# Designing a nanobody against a Microbulbifer thioredoxin family protein

The target is a thioredoxin family protein from an unclassified Microbulbifer: MEGGEQPAEMAYDWHRYDKALLTEALDNGRPVFIDYTAAWCITCQVNKKLVLDTPSVQALFKKNNVLLIRADWTRYNPEITQALQNLGRNSVPVYAWYPAGEKKPELLPPLLQESLIAALFSKHLTVNSEDG

The starting nanobody, numbered sequentially along its chain: QVQLQESGGGLVQAGGSLRLSCAASGTIYKLIVGGWYRQAPGKERELVAGIVSPRRTAYADSVKGRFTISRDNAKNTVYLQMNSLKPEDTAVYYCAVAVRLSPDSPEEPQYWGQGTQVTVSS

Predicted starting complex, target first:
Amino acid sequence: MEGGEQPAEMAYDWHRYDKALLTEALDNGRPVFIDYTAAWCITCQVNKKLVLDTPSVQALFKKNNVLLIRADWTRYNPEITQALQNLGRNSVPVYAWYPAGEKKPELLPPLLQESLIAALFSKHLTVNSEDG
Amino acid sequence: QVQLQESGGGLVQAGGSLRLSCAASGTIYKLIVGGWYRQAPGKERELVAGIVSPRRTAYADSVKGRFTISRDNAKNTVYLQMNSLKPEDTAVYYCAVAVRLSPDSPEEPQYWGQGTQVTVSS
């Protein structure tokens, strides 16, 4: 019975941008992936269709307990604008990856590939599985 | 600066085909992304098709399988092949591109065409 009303169902488990949710996740050491995007953004829609919103990538996110946030900047939401500015950015796409236990993001390239996403979890899994 | 010249619009019967072209000229380092948008009367402009490389394309669900976006980097031109046209495809079609003027250039469209009318009669 997959008839929920959450935006995450439509974009798999994607949450709307919520700074309190992000802060809570980072404080708990949970990995976070933020997709800063807009409906008018060509590269964003290509990355979404070919990489982020595919079953294989979504399975990787789910397996690794990643909090997924899709920050919709279509109408230049001021809170999202400020979040982008805090990253030194004034445009989309921006992909912010917070590995488990990190409060500073790694910014990914604007052109995504599944292998790039998989490498985040191989590195993440490898680090968690190896001696510190 | 960069100028865009759109062509290929017009009137066509349902089931027919059109090919839109969008040629970019001016100060161009590298054509990074291209897209076609459309706006029907009383509706918001929507992204129809986008291309970041020959195999990295995305389409609105309403045109998937019927439209094909492509790019000729040597000519700095983006194309939209529109097949099996329907009356609901009637709109003004806008080309948009992003060009890299430096390694730090934005990846999203900076330049827009003036639009070309596509009218599909039933």

All structures and effects of sequence changes described here are computed, not measured.

1. Problem: The binder's CDR1 takes Val33Trp and Gly35Thr. Val33 rests against the target's Ile42, which Gly35 only grazes. Is this design a predicted improvement over the starting one? Solution: No, it is predicted to be a large step backward. No reliable binding arrangement emerges, perhaps because the larger side chains crowd Ile42.

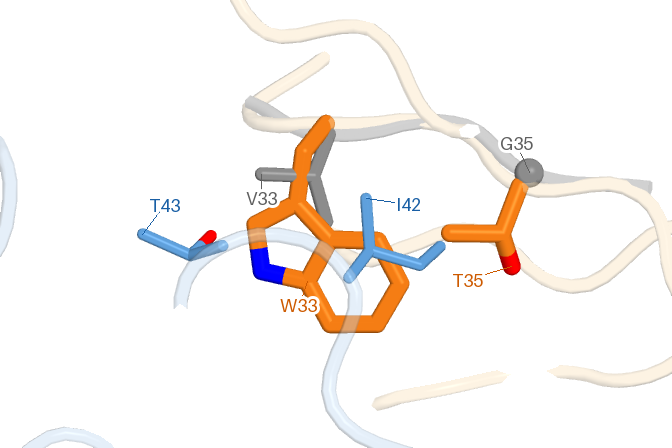
Val33Trp and Gly35Thr laid onto the earlier pose near target Ile42 and Thr43, with old side chains gray, new ones orange and target residues blue. These views use one predicted model apiece and draw its polar contacts as dashes; the text counts only contacts that most of the models share.

2. Problem: Val33Pro and Gly35Leu replace the same binder residues beside the target's Ile42. Is this design worth pursuing? Solution: No, it is predicted to bind far worse, again without a dependable pose. Proline may distort the backbone, or leucine may lack room.

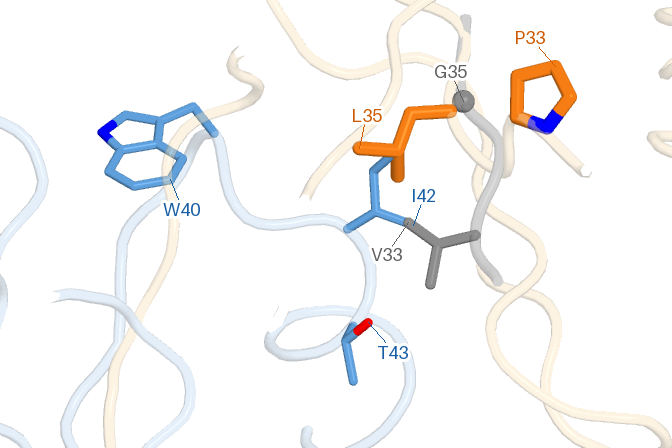
Val33Pro and Gly35Leu laid onto the earlier pose near target Trp40, Ile42 and Thr43.

3. Problem: The binder's CDR2 takes Val52Ser and Arg56Thr. Val52 touches the target's Thr43, Val46 and Leu111; Arg56 touches its Leu50 and hydrogen-bonds to its Leu112 backbone. Is the pair expected to enhance or reduce affinity? Solution: It is expected to enhance it, and becomes the running best. Ser52 keeps only Leu111, and Thr56 only Leu50. The pose shifts, however, bringing binder Val33 against target Thr43 and letting binder Tyr37 hydrogen-bond to the target's Ala39 backbone. Smaller side chains may permit this reseating.

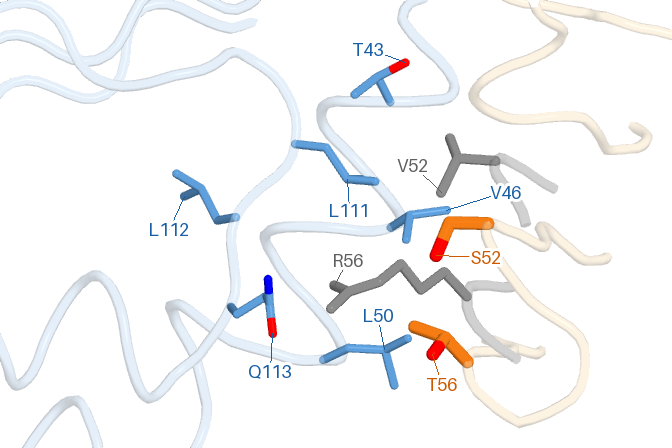
Arg56Thr and Val52Ser near target Val46, Leu50, Leu111 and Leu112.

4. Problem: Ser52Val comes with Glu108Leu in the binder's CDR3. Ser52 touches the target's Leu111, and Glu108 its Pro110. Do they reduce predicted affinity? Solution: No, it seems to increase, and both enter the running best. Each keeps its partner, and binder Gln110 gains contact with target Cys41. Nonpolar side chains plausibly suit leucine and proline better, though either replacement could be responsible.

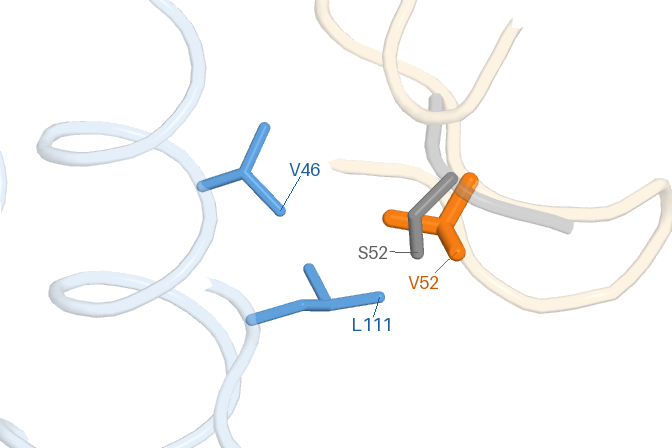
Ser52Val near target Val46 and Leu111.

5. Problem: Binder Gly35 grazes the target's Ile42, and Glu107 skims its Arg89, Asn90 and Ser91. Could you say whether Gly35Met with Glu107Tyr is favourable for binding? Solution: No, it is predicted to be highly unfavourable, and the binder cannot be placed with confidence. Crowding at position 35 is a recurring suspect, but Tyr107 may contribute.

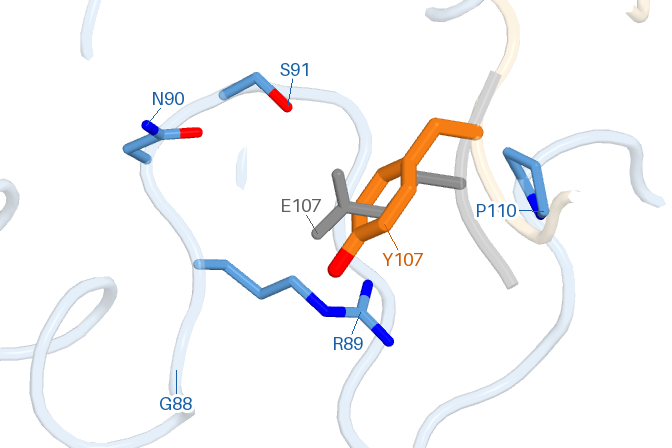
Glu107Tyr near target Arg89, Asn90 and Ser91.

6. Problem: Binder Gly34 brushes the target's Ile42. Binder Gln110 hydrogen-bonds to the target backbone at Trp40 and Ile42 and touches Cys41 and Ile42. How do Gly34Lys and Gln110Met affect affinity? Solution: Predicted affinity decreases sharply. The pose shifts, and Lys34 adds no real contact. Met110 lies against Trp40 and Ile42 but lacks glutamine's amide, and losing both hydrogen bonds is probably costly.

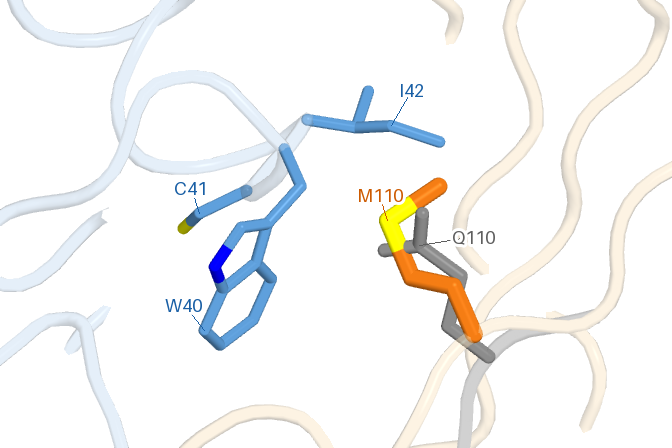
Gln110Met near target Trp40, Cys41 and Ile42, with the old binder laid onto the new pose.

7. Problem: Gly35Ser and Pro106Tyr replace binder residues lightly touching the target's Ile42 and Pro110, respectively. Is this an improvement over the running best? Solution: No, the prediction is much worse. Tyr106 hydrogen-bonds to the target's Leu108 backbone and meets its Pro109 and Pro110. But binder Val33 loses Ile42 and Thr43, and binder Tyr37 its bond to Ala39, suggesting that peripheral gains cannot offset a disturbed centre.

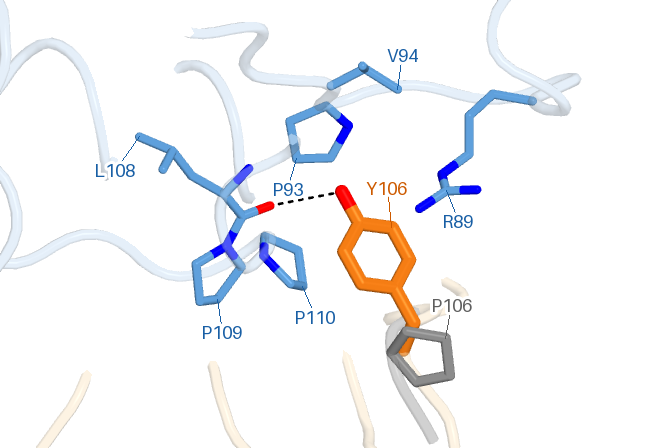
Pro106Tyr near target Leu108, Pro109 and Pro110.

8. Problem: Binder Ile32 grazes the target's Leu111, and Gly50 in CDR2 its Ile42 and Val46. Is Ile32Asn with Gly50Gln worth pursuing? Solution: No, it is predicted to bind far worse, with no trustworthy pose. Both put polar amides near nonpolar surface, and Gln50 may also be too large.

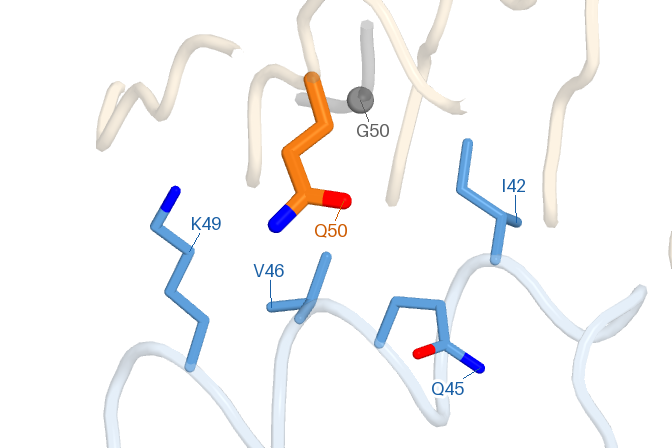
Gly50Gln near target Ile42, Gln45, Val46 and Lys49.

9. Problem: Binder Tyr59 has slight contact with the target's Lys49, as Val97 does with its Ile42. Are Tyr59Glu and Val97Thr expected to enhance or reduce affinity? Solution: They are expected to reduce it greatly. Both stay marginal, and Glu59 forms no salt bridge with Lys49. Binder Val33 loses target Thr43 and binder Leu47 loses Lys49, but such small changes hardly explain the drop.

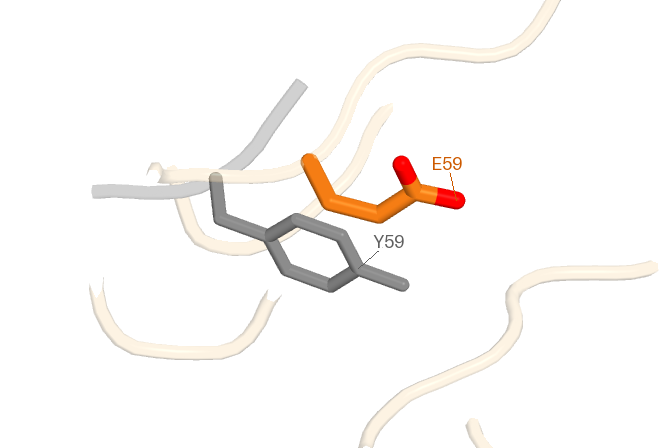
Tyr59Glu, with no target residue close enough to draw.

10. Problem: Binder Thr57 skims the target's Leu50, and Val97 its Ile42. Do Thr57Ile and Val97Met reduce predicted affinity? Solution: Yes, it seems to decrease. Neither engages the target further, while binder Leu47 and Gln110 lose target Lys49 and Cys41, respectively. Any effect is probably indirect.

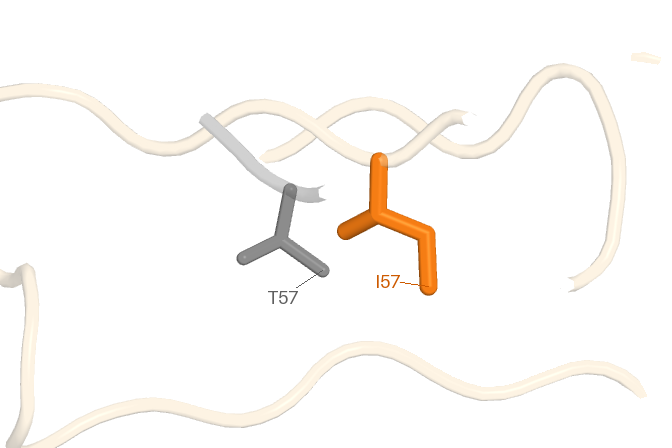
Thr57Ile, with no target residue close enough to draw.

11. Problem: Ile32Met and Gly34Ile replace binder residues at the fringes of the target's Leu111 and Ile42, respectively. Is the change favourable for binding? Solution: No, it is predicted to be very unfavourable. Neither makes firm contact. Target Thr43 trades binder Val33 for a hydrogen bond with binder Glu107, and binder Leu108 leaves target Pro110. A side chain at position 34 may disturb the binder's own structure.

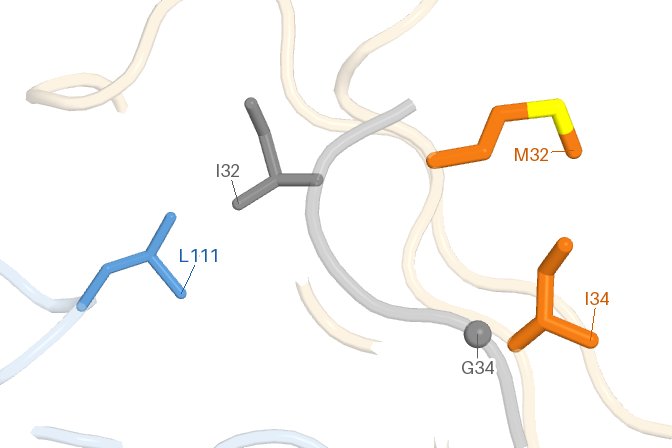
Gly34Ile and Ile32Met near target Leu111.

12. Problem: Binder Gly50 lightly touches the target's Ile42 and Val46, Tyr59 its Lys49, and Glu107 its Arg89 to Ser91. Evaluate Gly50Tyr, Tyr59Asn and Glu107Asp together. Solution: Predicted affinity falls steeply, and no convincing pose forms. As with glutamine, bulk at position 50 may obstruct the target helix, though the other replacements could matter.

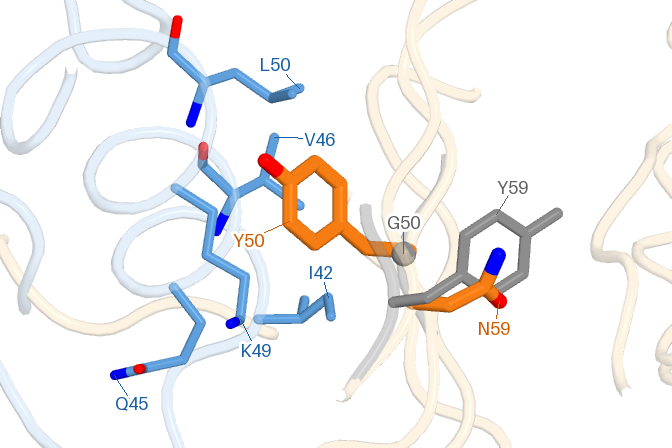
Gly50Tyr and Tyr59Asn laid onto the earlier pose near target Ile42, Val46 and Lys49.

13. Problem: Gly34Leu and Gln110Lys replace the binder glycine skirting target Ile42 and the glutamine bonded to the target's Trp40 and Ile42 backbone. Does this improve on the running best? Solution: No, it is a large predicted setback. Leu34 remains marginal and Lys110 has no stable contact. The pose shifts, pulling binder Val33 off target Thr43 and Val46. Lysine apparently cannot stand in for the amide, although Leu34 may share the blame.

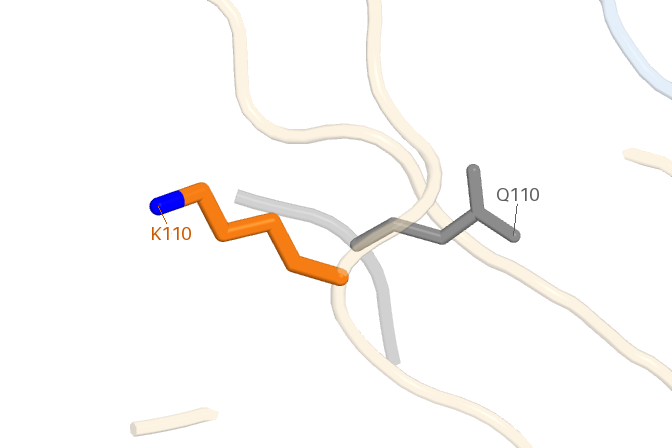
Gln110Lys, with the old binder laid onto the new pose and no target residue close enough to draw.

14. Problem: The binder takes Thr56Arg, Ala58Phe and Pro106Glu. Thr56 grazes the target's Leu50, Ala58 touches its Lys49 and Leu50, and Pro106 skims its Pro110. Is this design worth pursuing? Solution: Yes, it is predicted to bind better, and all three join the running best. Arg56 regains the hydrogen bond to the target's Leu112 backbone, Phe58 spreads across its Gln45, Val46, Lys49 and Leu50, and Glu106 stays peripheral. Arginine's reach and the ring's breadth may both help, but neither is tested alone.

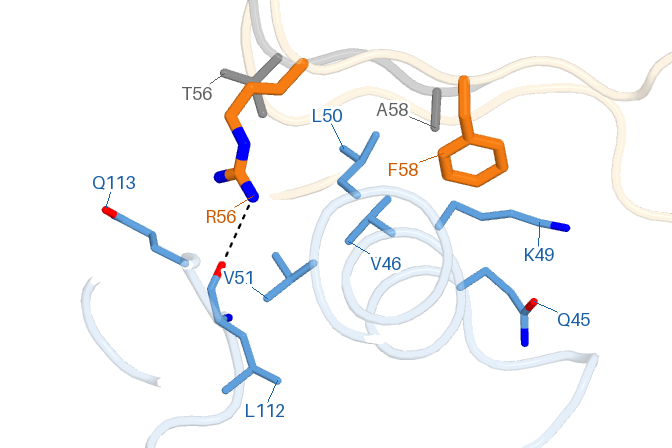
Ala58Phe and Thr56Arg near target Gln45, Val46, Lys49, Leu50 and Leu112.

15. Problem: Binder Gly35 brushes the target's Ile42, Arg56 bonds to its Leu112 backbone, and Ala98 skims its Ile42 and Thr43. Are Gly35Leu, Arg56Lys and Ala98Leu expected to enhance or reduce affinity? Solution: A large reduction is expected. Both leucines reach Ile42, but the pose shifts, binder Val33 loses Ile42 and Thr43, and Lys56 lacks the hydrogen bond. Since Thr56 also does without that bond, crowding by the leucines seems the likelier cause.

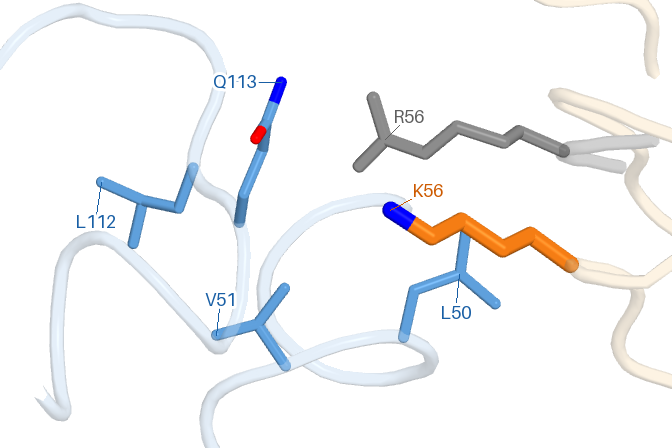
Arg56Lys near target Leu50, Val51, Leu112 and Gln113.

16. Problem: Binder Ile32 grazes the target's Leu111, while Val52 rests on its Val46 and Leu111. Do Ile32Leu and Val52Ala reduce predicted affinity? Solution: No, it seems steady, and the running best stands. Ala52 largely withdraws, while binder Leu32 and Val33 now meet Leu111, perhaps compensating.

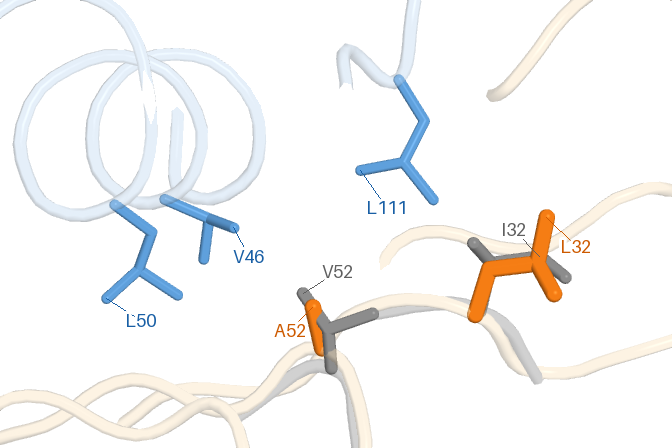
Val52Ala and Ile32Leu near target Val46, Leu50 and Leu111.

17. Problem: Binder Phe58 covers the target's Gln45, Val46, Lys49 and Leu50, while binder Pro109 has no lasting contact. Is Phe58Ala with Pro109Tyr favourable for binding? Solution: It is predicted to be neutral and is not kept. Ala58 retains Lys49 and Leu50, Tyr109 finds no stable partner, and binder Leu108 gains target Thr43. The ring therefore looks dispensable, unless Tyr109 indirectly offsets its loss.

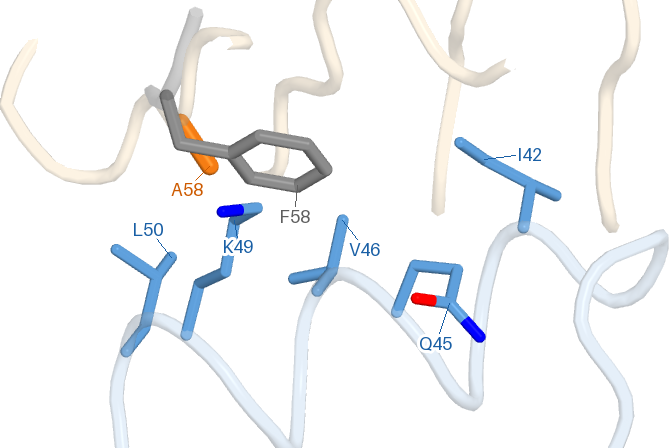
Phe58Ala near target Gln45, Val46, Lys49 and Leu50.

18. Problem: Binder Gly34 and Gly35 both just reach the target's Ile42. What do Gly34Leu and Gly35Ala do to affinity? Solution: Predicted affinity decreases greatly. Ala35 presses against Ile42, Leu34 makes no steady contact, and binder Arg56 loses its bond to target Leu112. Added bulk here may alter how the whole binder sits.

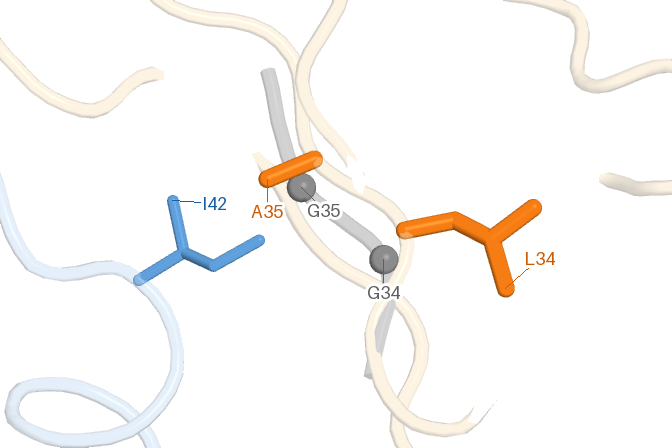
Gly35Ala and Gly34Leu near target Ile42.

The best overall is design 14, which differs from the start by Ala58Phe, Pro106Glu and Glu108Leu. Its modelled interface is confident, and it is predicted to bind far better than the start: QVQLQESGGGLVQAGGSLRLSCAASGTIYKLIVGGWYRQAPGKERELVAGIVSPRRTFYADSVKGRFTISRDNAKNTVYLQMNSLKPEDTAVYYCAVAVRLSPDSEELPQYWGQGTQVTVSS

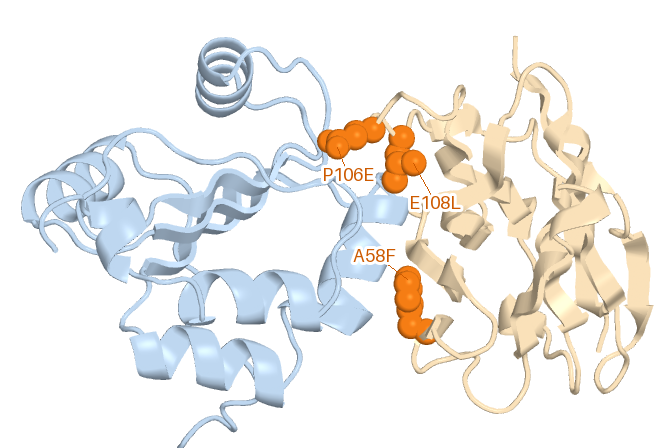
The final complex, with the target pale blue, the binder pale orange and side chains that differ from the start as orange spheres.

The predictions favour a binder built around the target's Trp40 and Ile42. Binder Val33, Tyr37, Ala96 and Gln110 surround Ile42, while Tyr37 and Trp112 meet Trp40. The target backbone here suits hydrogen-bonding side chains, with Tyr37 reaching Ala39 and Gln110 reaching Trp40 and Ile42.

Nonpolar binder residues cover the neighbouring surface: Leu47 on target Gln45, Val52 on Val46 and Leu111, Phe58 along the helix, and Leu108 on Pro110. Smaller residues appear tolerable at 52 and 58. At the edges, binder Arg56 bonds to the target's Leu112 backbone, and binder Glu44 forms a salt bridge with target Arg75.

The predictions argue against replacing binder Gly34, Gly35, Gly50 or Gln110. Every design that does so fares far worse, although none isolates a single replacement. Extra contact with the target's Ile42 is not favoured when it displaces the residues already holding it.